Interviewer: The target is an ImmA/IrrE family metallo-endopeptidase from Erysipelotrichaceae: MRSRRGVIEVNTAQIREVADGVPDVCIYELLYNENIEVIEDQCLSKRKCDSAILASDGTVGIFVKPDLPEEYRQFLLWHEYGHFKLHYDENMHFNFYLSRFSWKTEREANTFAALNLLKGEDIYDQNVIALLISKGVPERIAVKTYESLI

The starting binder is a nanobody, numbered sequentially along its chain: QVQLVESGGGVVQPGRSLRLSCAASGSISSIFYMGWYRQAPGKQRELVASISDSGSSTNYADSVKGRFTISRDNSKNTMYLQMNSLKPEDTAVYYCYAWGIRVDEDELVLLGSYWGQGTQVTVSS

Here is the predicted structure of the unmutated complex.
């Protein structure tokens, strides 16, 4: 059984509240303004997952594999930023654990990413799953995430 | 367990250049991500530039792009910041920063984070 010590879980209402509080700016501007580093490194090519977030000693970094499609890369950045906003407790010593999350917390981060990717979109009468895919969300994730939105 | 020592700061006129060095020593046993931060009086500490362990990936603050170049020499465990076309707004204490990380198929683990003591750069007319 894998320990989830130091990881916060949330509900859908909490995810929406947090997402509503995020400025409606591009993800790169958001990360820059919060001093969150985006790190591409070839050493990540051997990982199964395409991104991760680490935080220690007042610094935060989002690692992404190199050479990813830009829209998919932005989805991954929103996803990892979601972990920072939803699953981090500033009252805990934040040192080495944020690179691992449960299936539930992964779905929560995907929901957070989707809410932010859809901000400012006129989604009335639109195929929301297709819109999410066009913004870089993998199809399987877009389908599952849409189900949690409705 | 890892010590970072900056050098190369000083007082220079606008338009001139400086080269900062950061030498790492101690228990350097893994992938070692490094960067430069700076803090001017009354301002938040900000990222200036960063560099991956291999040197293949670099990142720069918008305010320094085209003027500053980060590099490293892994045989000496030393990172450099070449600062050209210096401006008064570049005046700050510059800090070396590093993360030691371990990567495998399943995990990315932060083994430690480290800060230097800082070196002063002053650009004045």
């Amino acid at each position: 059984m894998r320990s989830r010590r130091g990881v916060i879980e949330v509900n859908t209402a909490q995810i929406r509240e947090v997402a509503d509080g995020v400025p409606d700016v591009c993800i790169y501007e958001l990360l820059y303004n919060e001093n969150i580093e985006v790190i591409e490194d070839q050493c990540l090519s051997k990982r199964k997952c395409d991104s991760a977030i680490l935080a220690s000693d007042g610094t935060v970094g989002i690692f992404v594999k190199p050479d990813l499609p830009e829209e998919y890369r932005q989805f991954l950045l929103w996803h990892e930023y979601g972990h920072f906003k939803l699953h981090y407790d500033e009252n805990m010593h934040f040192n080495f654990y944020l690179s691992r999350f449960s299936w539930k917390t992964e779905r929560e981060a995907n929901t957070f990413a989707a809410l932010n990717l859809l901000k400012g979109e006129d989604i009335y009468d639109q195929n929301v799953i297709a819109l999410l895919i066009s913004k870089g969300v993998p199809e399987r994730i877009a389908v599952k995430t849409y189900e949690s939105l409705i | 367990q890892v010590q970072l020592v900056e050098s190369g700061g000083g007082v220079v006129q606008p338009g001139r250049s400086l080269r900062l060095s950061c030498a790492a020593s101690g228990s350097i046993s893994s992938i070692f991500y490094m960067g430069w931060y700076r803090q001017a009086p009354g301002k938040q500490r900000e990222l200036v530039a960063s560099i991956s362990d291999s040197g293949s990936s670099t990142n720069y603050a918008d305010s320094v792009k085209g003027r500053f170049t980060i590099s490293r020499d892994n045989s000496k465990n030393t990172m450099y910041l070449q600062m050209n076309s210096l401006k008064p707004e570049d005046t700050a204490v510059y800090y070396c920063y590093a993360w030691g990380i371990r990567v495998d198929e399943d995990e990315l683990v932060l083994l430690g984070s480290y800060w230097g003591q800082g070196t002063q750069v002053t650009v004045s007319s």

Designer: All structures and outcomes here are computed predictions, not measurements.

Interviewer: How would the binder replacement L108M change the interaction?

Designer: It likely wouldn't change predicted binding, so the starting design remains the current lead. In CDR3, leucine rests against target R47, L54 and F63. The longer methionine also reaches L44 and A52, but a backbone hydrogen bond to target S99 disappears, perhaps offsetting the gain.

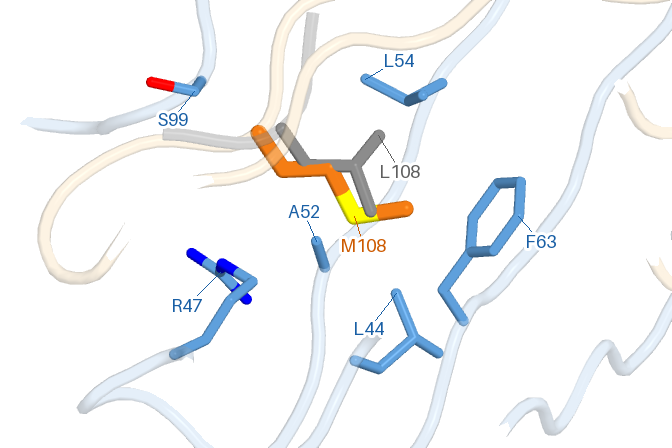
L108M, with the old side chain gray, the new one orange, and target residues including L44, L54 and F63 blue. Each close-up shows one of several predicted models, with close polar atoms joined by dashes; some don't hold up in repeat predictions, and the text doesn't count them.

Interviewer: With S52T/D104T, does the binder hold on any differently?

Designer: Yes, it is predicted to hold on better, and becomes the current lead. In CDR2, serine 52 only grazes target E40 and D41, whereas threonine, with its extra methyl, settles against D41. Position 104 sheds a negative charge and stays peripheral, near target K46 and R47. Either replacement could be responsible.

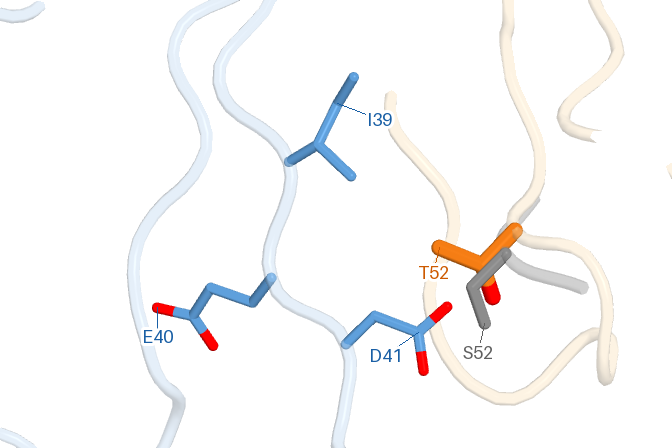
S52T beside target I39, E40 and D41.

Interviewer: Is V103L likely to make the binder stickier?

Designer: No, predicted binding is about the same, so valine stays. Both side chains lie against target C43, L44, K46 and R47. The larger leucine finds no new partner, and the backbone hydrogen bond to K46 is lost.

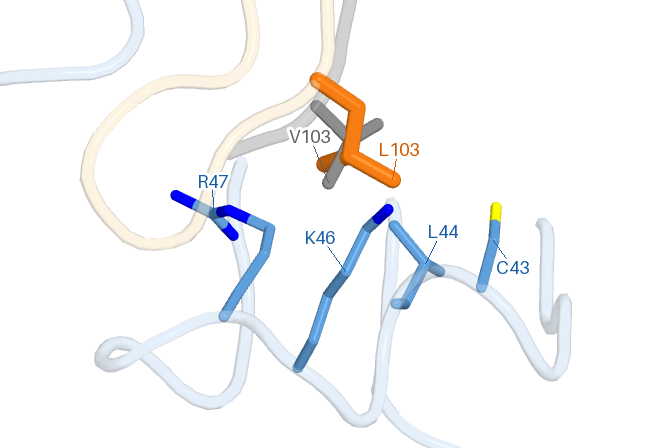
V103L beside target C43, L44, K46 and R47.

Interviewer: What would you anticipate from F32L/V103L?

Designer: A large predicted decline. Position 32, in CDR1, has no steady target contact before or after. Binder L103 keeps only target C43 and R47, and binder N59 loses its hydrogen bond to the backbone of target V38. Since V103L alone is tolerated, F32L seems harmful in this pairing, possibly by changing how the loops sit.

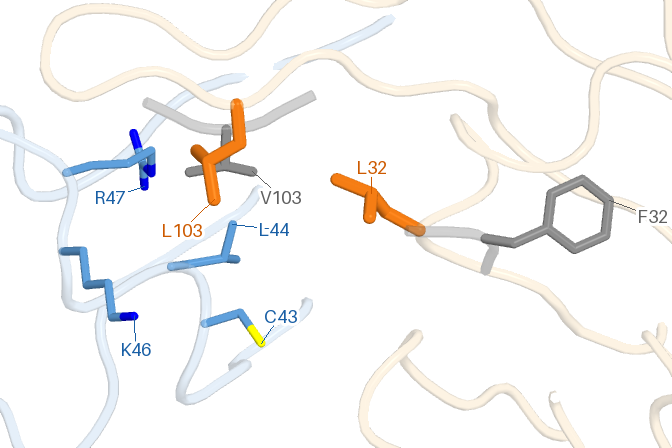
F32L/V103L with target C43, L44, K46 and R47.

Interviewer: How would S56G/Y97R change the interaction?

Designer: It is predicted to weaken it greatly. Binder position 56 loses a faint contact with target D41. At the base of CDR3, arginine turns tyrosine's hydrogen bond with target E37 into a salt bridge, but the binder shifts on the target. An attractive charge pair need not improve the overall fit.

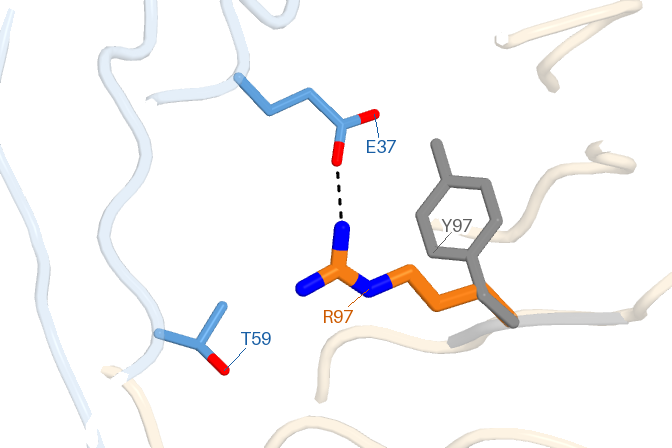
Y97R near target E37 and T59, with the old binder laid onto the new pose.

Interviewer: Does the binder hold on differently with F32L/V103L/L108M?

Designer: Yes, it loses some hold in the prediction. Binder L32 stays off the target and L103 gives up target K46, while M108 adds target L44 and A52. The decline is smaller than with F32L/V103L, suggesting that methionine's broader packing partly compensates.

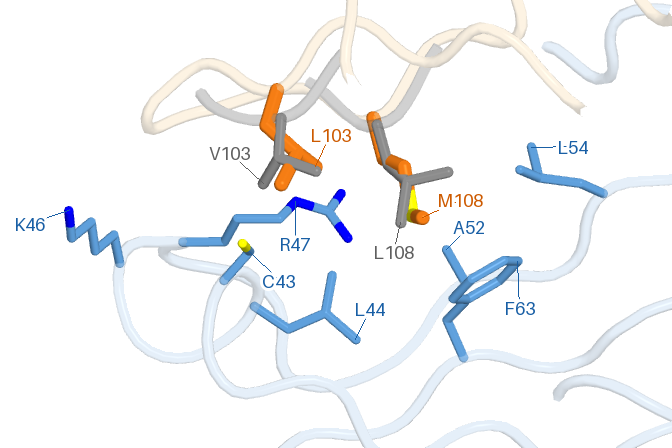
V103L/L108M among target residues including C43, L44, R47 and F63.

Interviewer: Is F32L/G100E/L108M likely to make it stickier?

Designer: Yes, it is predicted to be stickier, and becomes the current lead. Binder L32 now meets target C43, in place of binder I31, and M108 again adds target L44 and A52. Position 100 has no steady target contact as either glycine or glutamate. This differs from the previous trial both in keeping V103 and in adding E100, so no single replacement earns the credit.

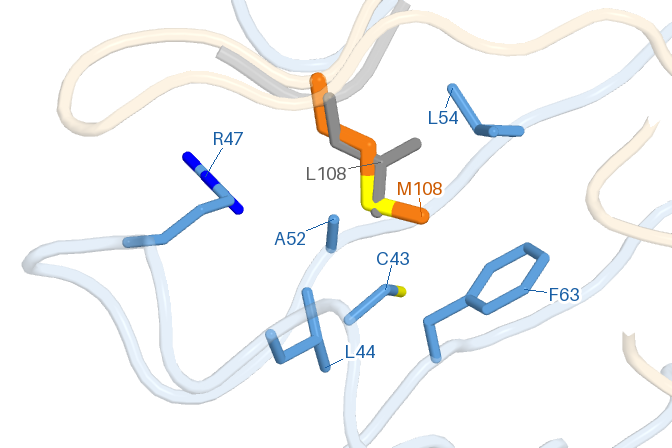
L108M among target residues including L44, A52, L54 and F63.

Interviewer: What outcome would you expect from T52A/W99L/V109I?

Designer: A steep decline in predicted binding. In CDR3, W99 spreads across L54, T59, G61 and F63 on the target's strands, while leucine makes no lasting contact there. Alanine 52 cannot keep threonine's hydrogen bond to target D41, though I109 gains packing against target Y97. Losing the broad tryptophan ring is a plausible cause, but is not isolated.

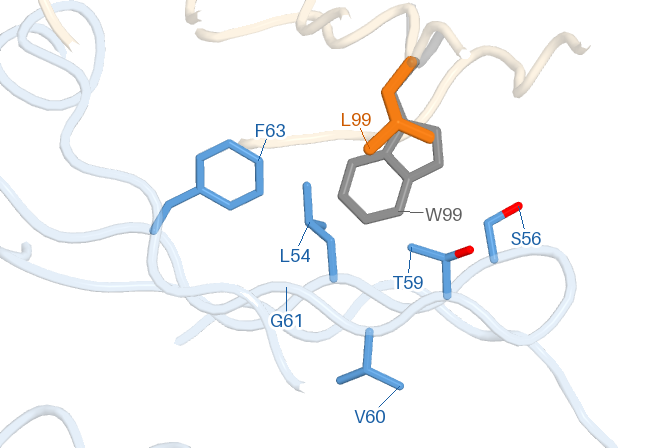
W99L with target residues including L54, T59, G61 and F63.

Interviewer: How would E105Q/V109I/S113N affect the interaction?

Designer: It is expected to weaken it sharply. Glutamine 105 keeps the backbone pairing with target K48, but loses the packing and the negative charge suited to that lysine. Binder S113 hydrogen-bonds to target S56 and D57, which asparagine merely brushes. Position 109 stays marginal, so the two polar replacements look the likelier causes.

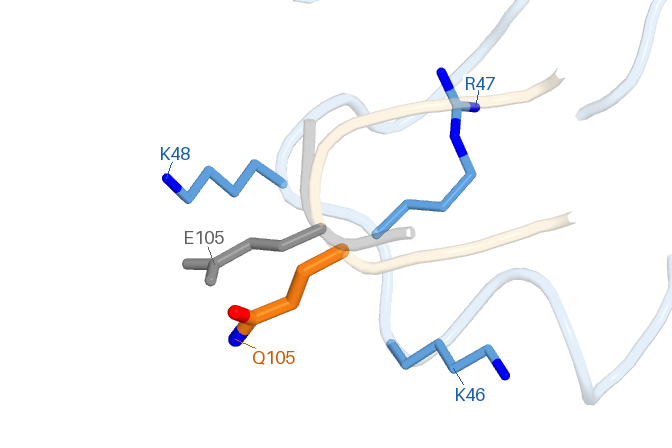
E105Q beside target K46, R47 and K48.

Interviewer: If we swap in W99Y/E105D, does the hold change?

Designer: Yes, the predicted hold is far poorer. Tyrosine offers a smaller ring where tryptophan covers the target's strands, and aspartate shortens the side chain lying against target K48. The binder cannot be placed reliably, so there are no new contacts to explain the result.

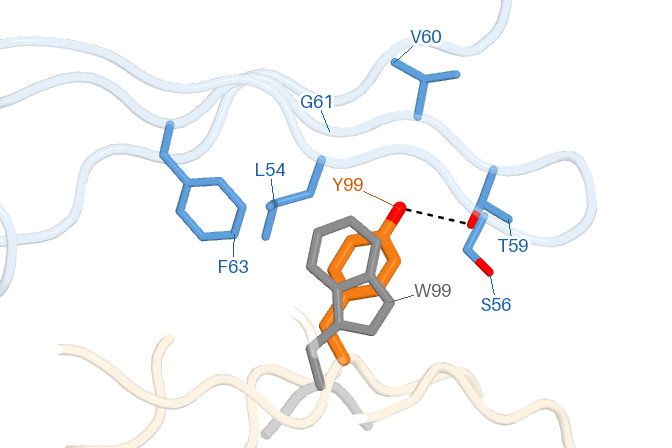
W99Y with target residues including L54, T59 and F63.

Interviewer: Is T52N likely to make the binder stickier?

Designer: Yes, it is modelled as stickier, and becomes the current lead. Threonine touches and hydrogen-bonds to target D41, whereas asparagine bonds to the backbone of target E40. Its amide may suit the exposed edge of that strand. Binder framework residue Y37 also gains hydrogen bonds to target E37 and T59, so the benefit may extend beyond CDR2.

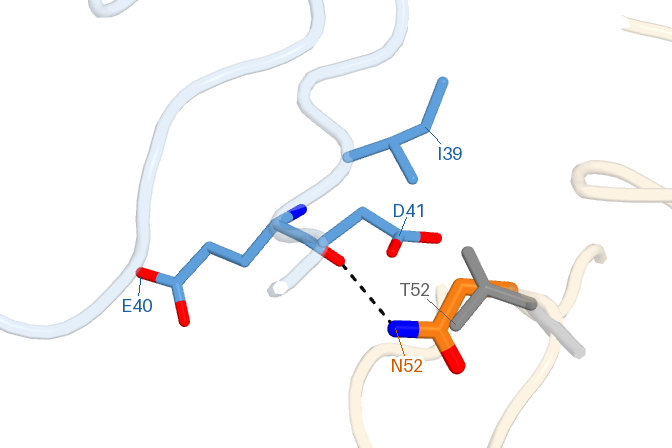
T52N beside target I39, E40 and D41.

Interviewer: What would you anticipate from Y97N/I101V/S113A?

Designer: A large predicted decline. Binder Y97 hydrogen-bonds to target D57 and the S56 backbone and leans on D57 and T59, and asparagine keeps none of this. Alanine 113 lacks the hydroxyl that bonds to target S56 and D57. Valine 101 still meets target L54 and F63, but the binder moves, plausibly because two anchors on the same target turn are gone.

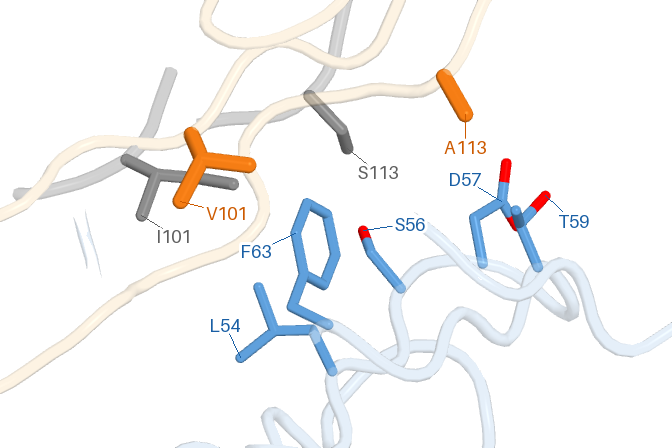
I101V/S113A with target L54, S56, D57, T59 and F63.

Interviewer: How would I101V/V109K change the interaction?

Designer: It would weaken it, according to the prediction. Valine, one carbon smaller than isoleucine, keeps target L54 but here loses F63. Position 109 goes from skimming target L98 to having no steady partner. Thinner hydrophobic packing may be the cost, though the added charge could also matter.

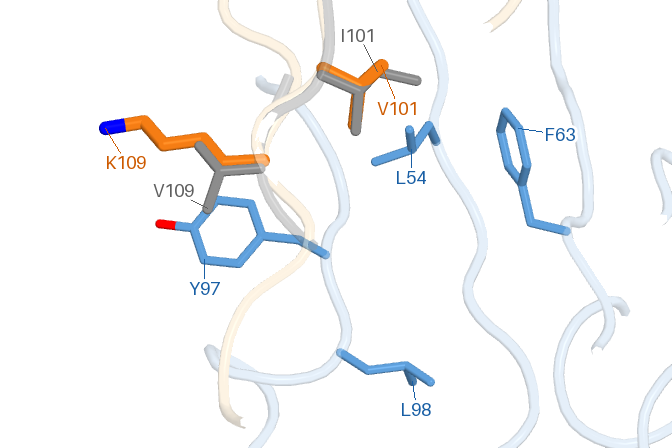
I101V/V109K with target L54, F63, Y97 and L98.

Interviewer: Does E105D/M108P make it hold on any differently?

Designer: Yes, it is predicted to lose much of its hold. Aspartate 105 leaves target K48 and makes backbone bonds with S45 and R47 instead. Proline 108 retains target L44, A52 and L54 but drops R47 and F63. Proline also restricts the backbone, so CDR3 may be reshaped.

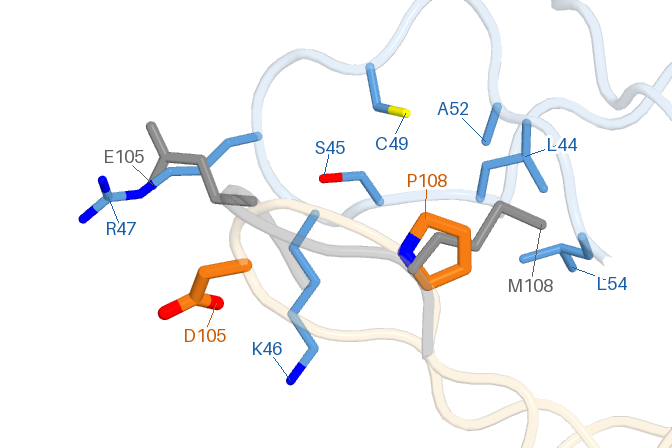
E105D/M108P with target residues including L44, S45, R47 and L54.

Interviewer: Is S57T likely to make it stickier?

Designer: No, it is predicted to be far less sticky. This CDR2 serine nestles against target E40 and hydrogen-bonds to its backbone. Threonine hardly reaches E40, and binder Y37 loses its bonds to target E37 and T59. The hydroxyl is still there, so the added methyl may prevent the close approach it needs.

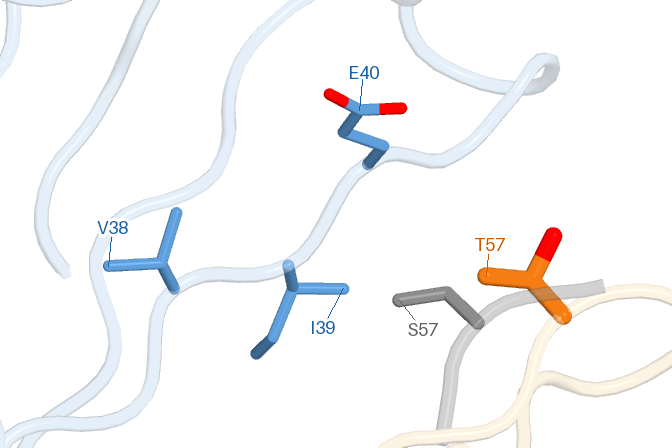
S57T beside target V38, I39 and E40.

Interviewer: What would you expect from T104G/S113G?

Designer: A severe predicted decline, with no dependable placement of the binder. T104 only skirts target K46 and R47, but S113 supplies hydrogen bonds to target S56 and D57. The glycines remove both side chains and may loosen CDR3, though no new contacts are available to support that.

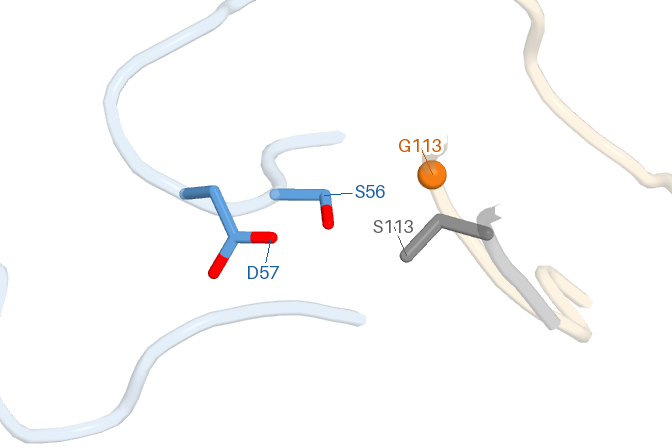
S113G with target S56 and D57.

Interviewer: How would Y97R/I101L change the interaction?

Designer: It is predicted to weaken it greatly. Arginine loses tyrosine's bonds to target S56 and D57 and only grazes E37 and T59. Leucine 101 keeps target F63 but loses L54. The binder shifts, and its Y33 leaves target E37. Every trial replacing binder Y97 moves the binder, suggesting a positioning role, although each includes other replacements.

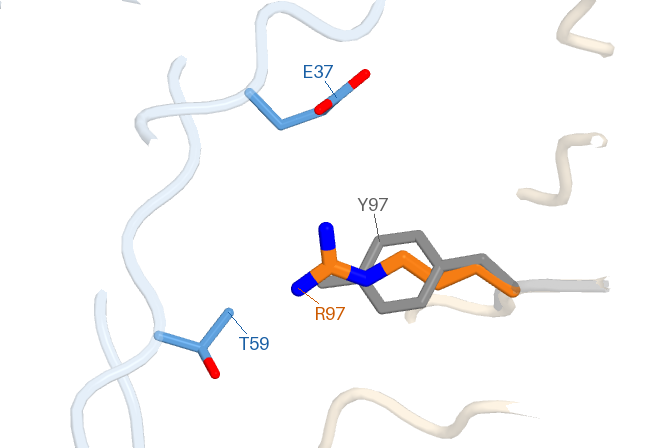
Y97R with target E37 and T59, the old binder superimposed on the new pose.

Interviewer: Which design comes out best overall?

Designer: The one carrying F32L/S52N/G100E/D104T/L108M relative to the start. It is predicted to bind far better, with a confidently modelled interface. Its sequence is: QVQLVESGGGVVQPGRSLRLSCAASGSISSILYMGWYRQAPGKQRELVASINDSGSSTNYADSVKGRFTISRDNSKNTMYLQMNSLKPEDTAVYYCYAWEIRVTEDEMVLLGSYWGQGTQVTVSS

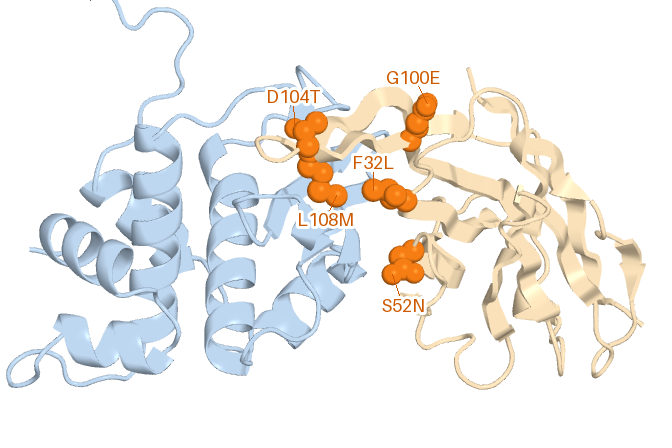
The whole final complex, with the target pale blue, the binder pale orange, and side chains that differ from the start as orange spheres.

Interviewer: What does this target want from a binder?

Designer: The predictions favor hydrophobic cover over target L54 and F63, from a broad tryptophan at binder position 99, isoleucine at 101 and flexible methionine at 108. Nearby, binder L32 and V103 meet target C43, while acidic E105 and D106 engage target K48.

Around that core, they favor closely fitted hydrogen bonds. Binder N52, S57 and N59 bond to the backbone of the target strand at V38 and E40. The hydroxyl-bearing binder residues Y33, Y37 and S50 meet target E37, and binder Y97 and S113 hold the target turn at S56 and D57.

The clearest thing to avoid is threonine at binder position 57. Combined replacements also argue against shrinking W99, replacing Y97, I101, E105 or S113, putting proline at 108, or pairing leucines at 32 and 103.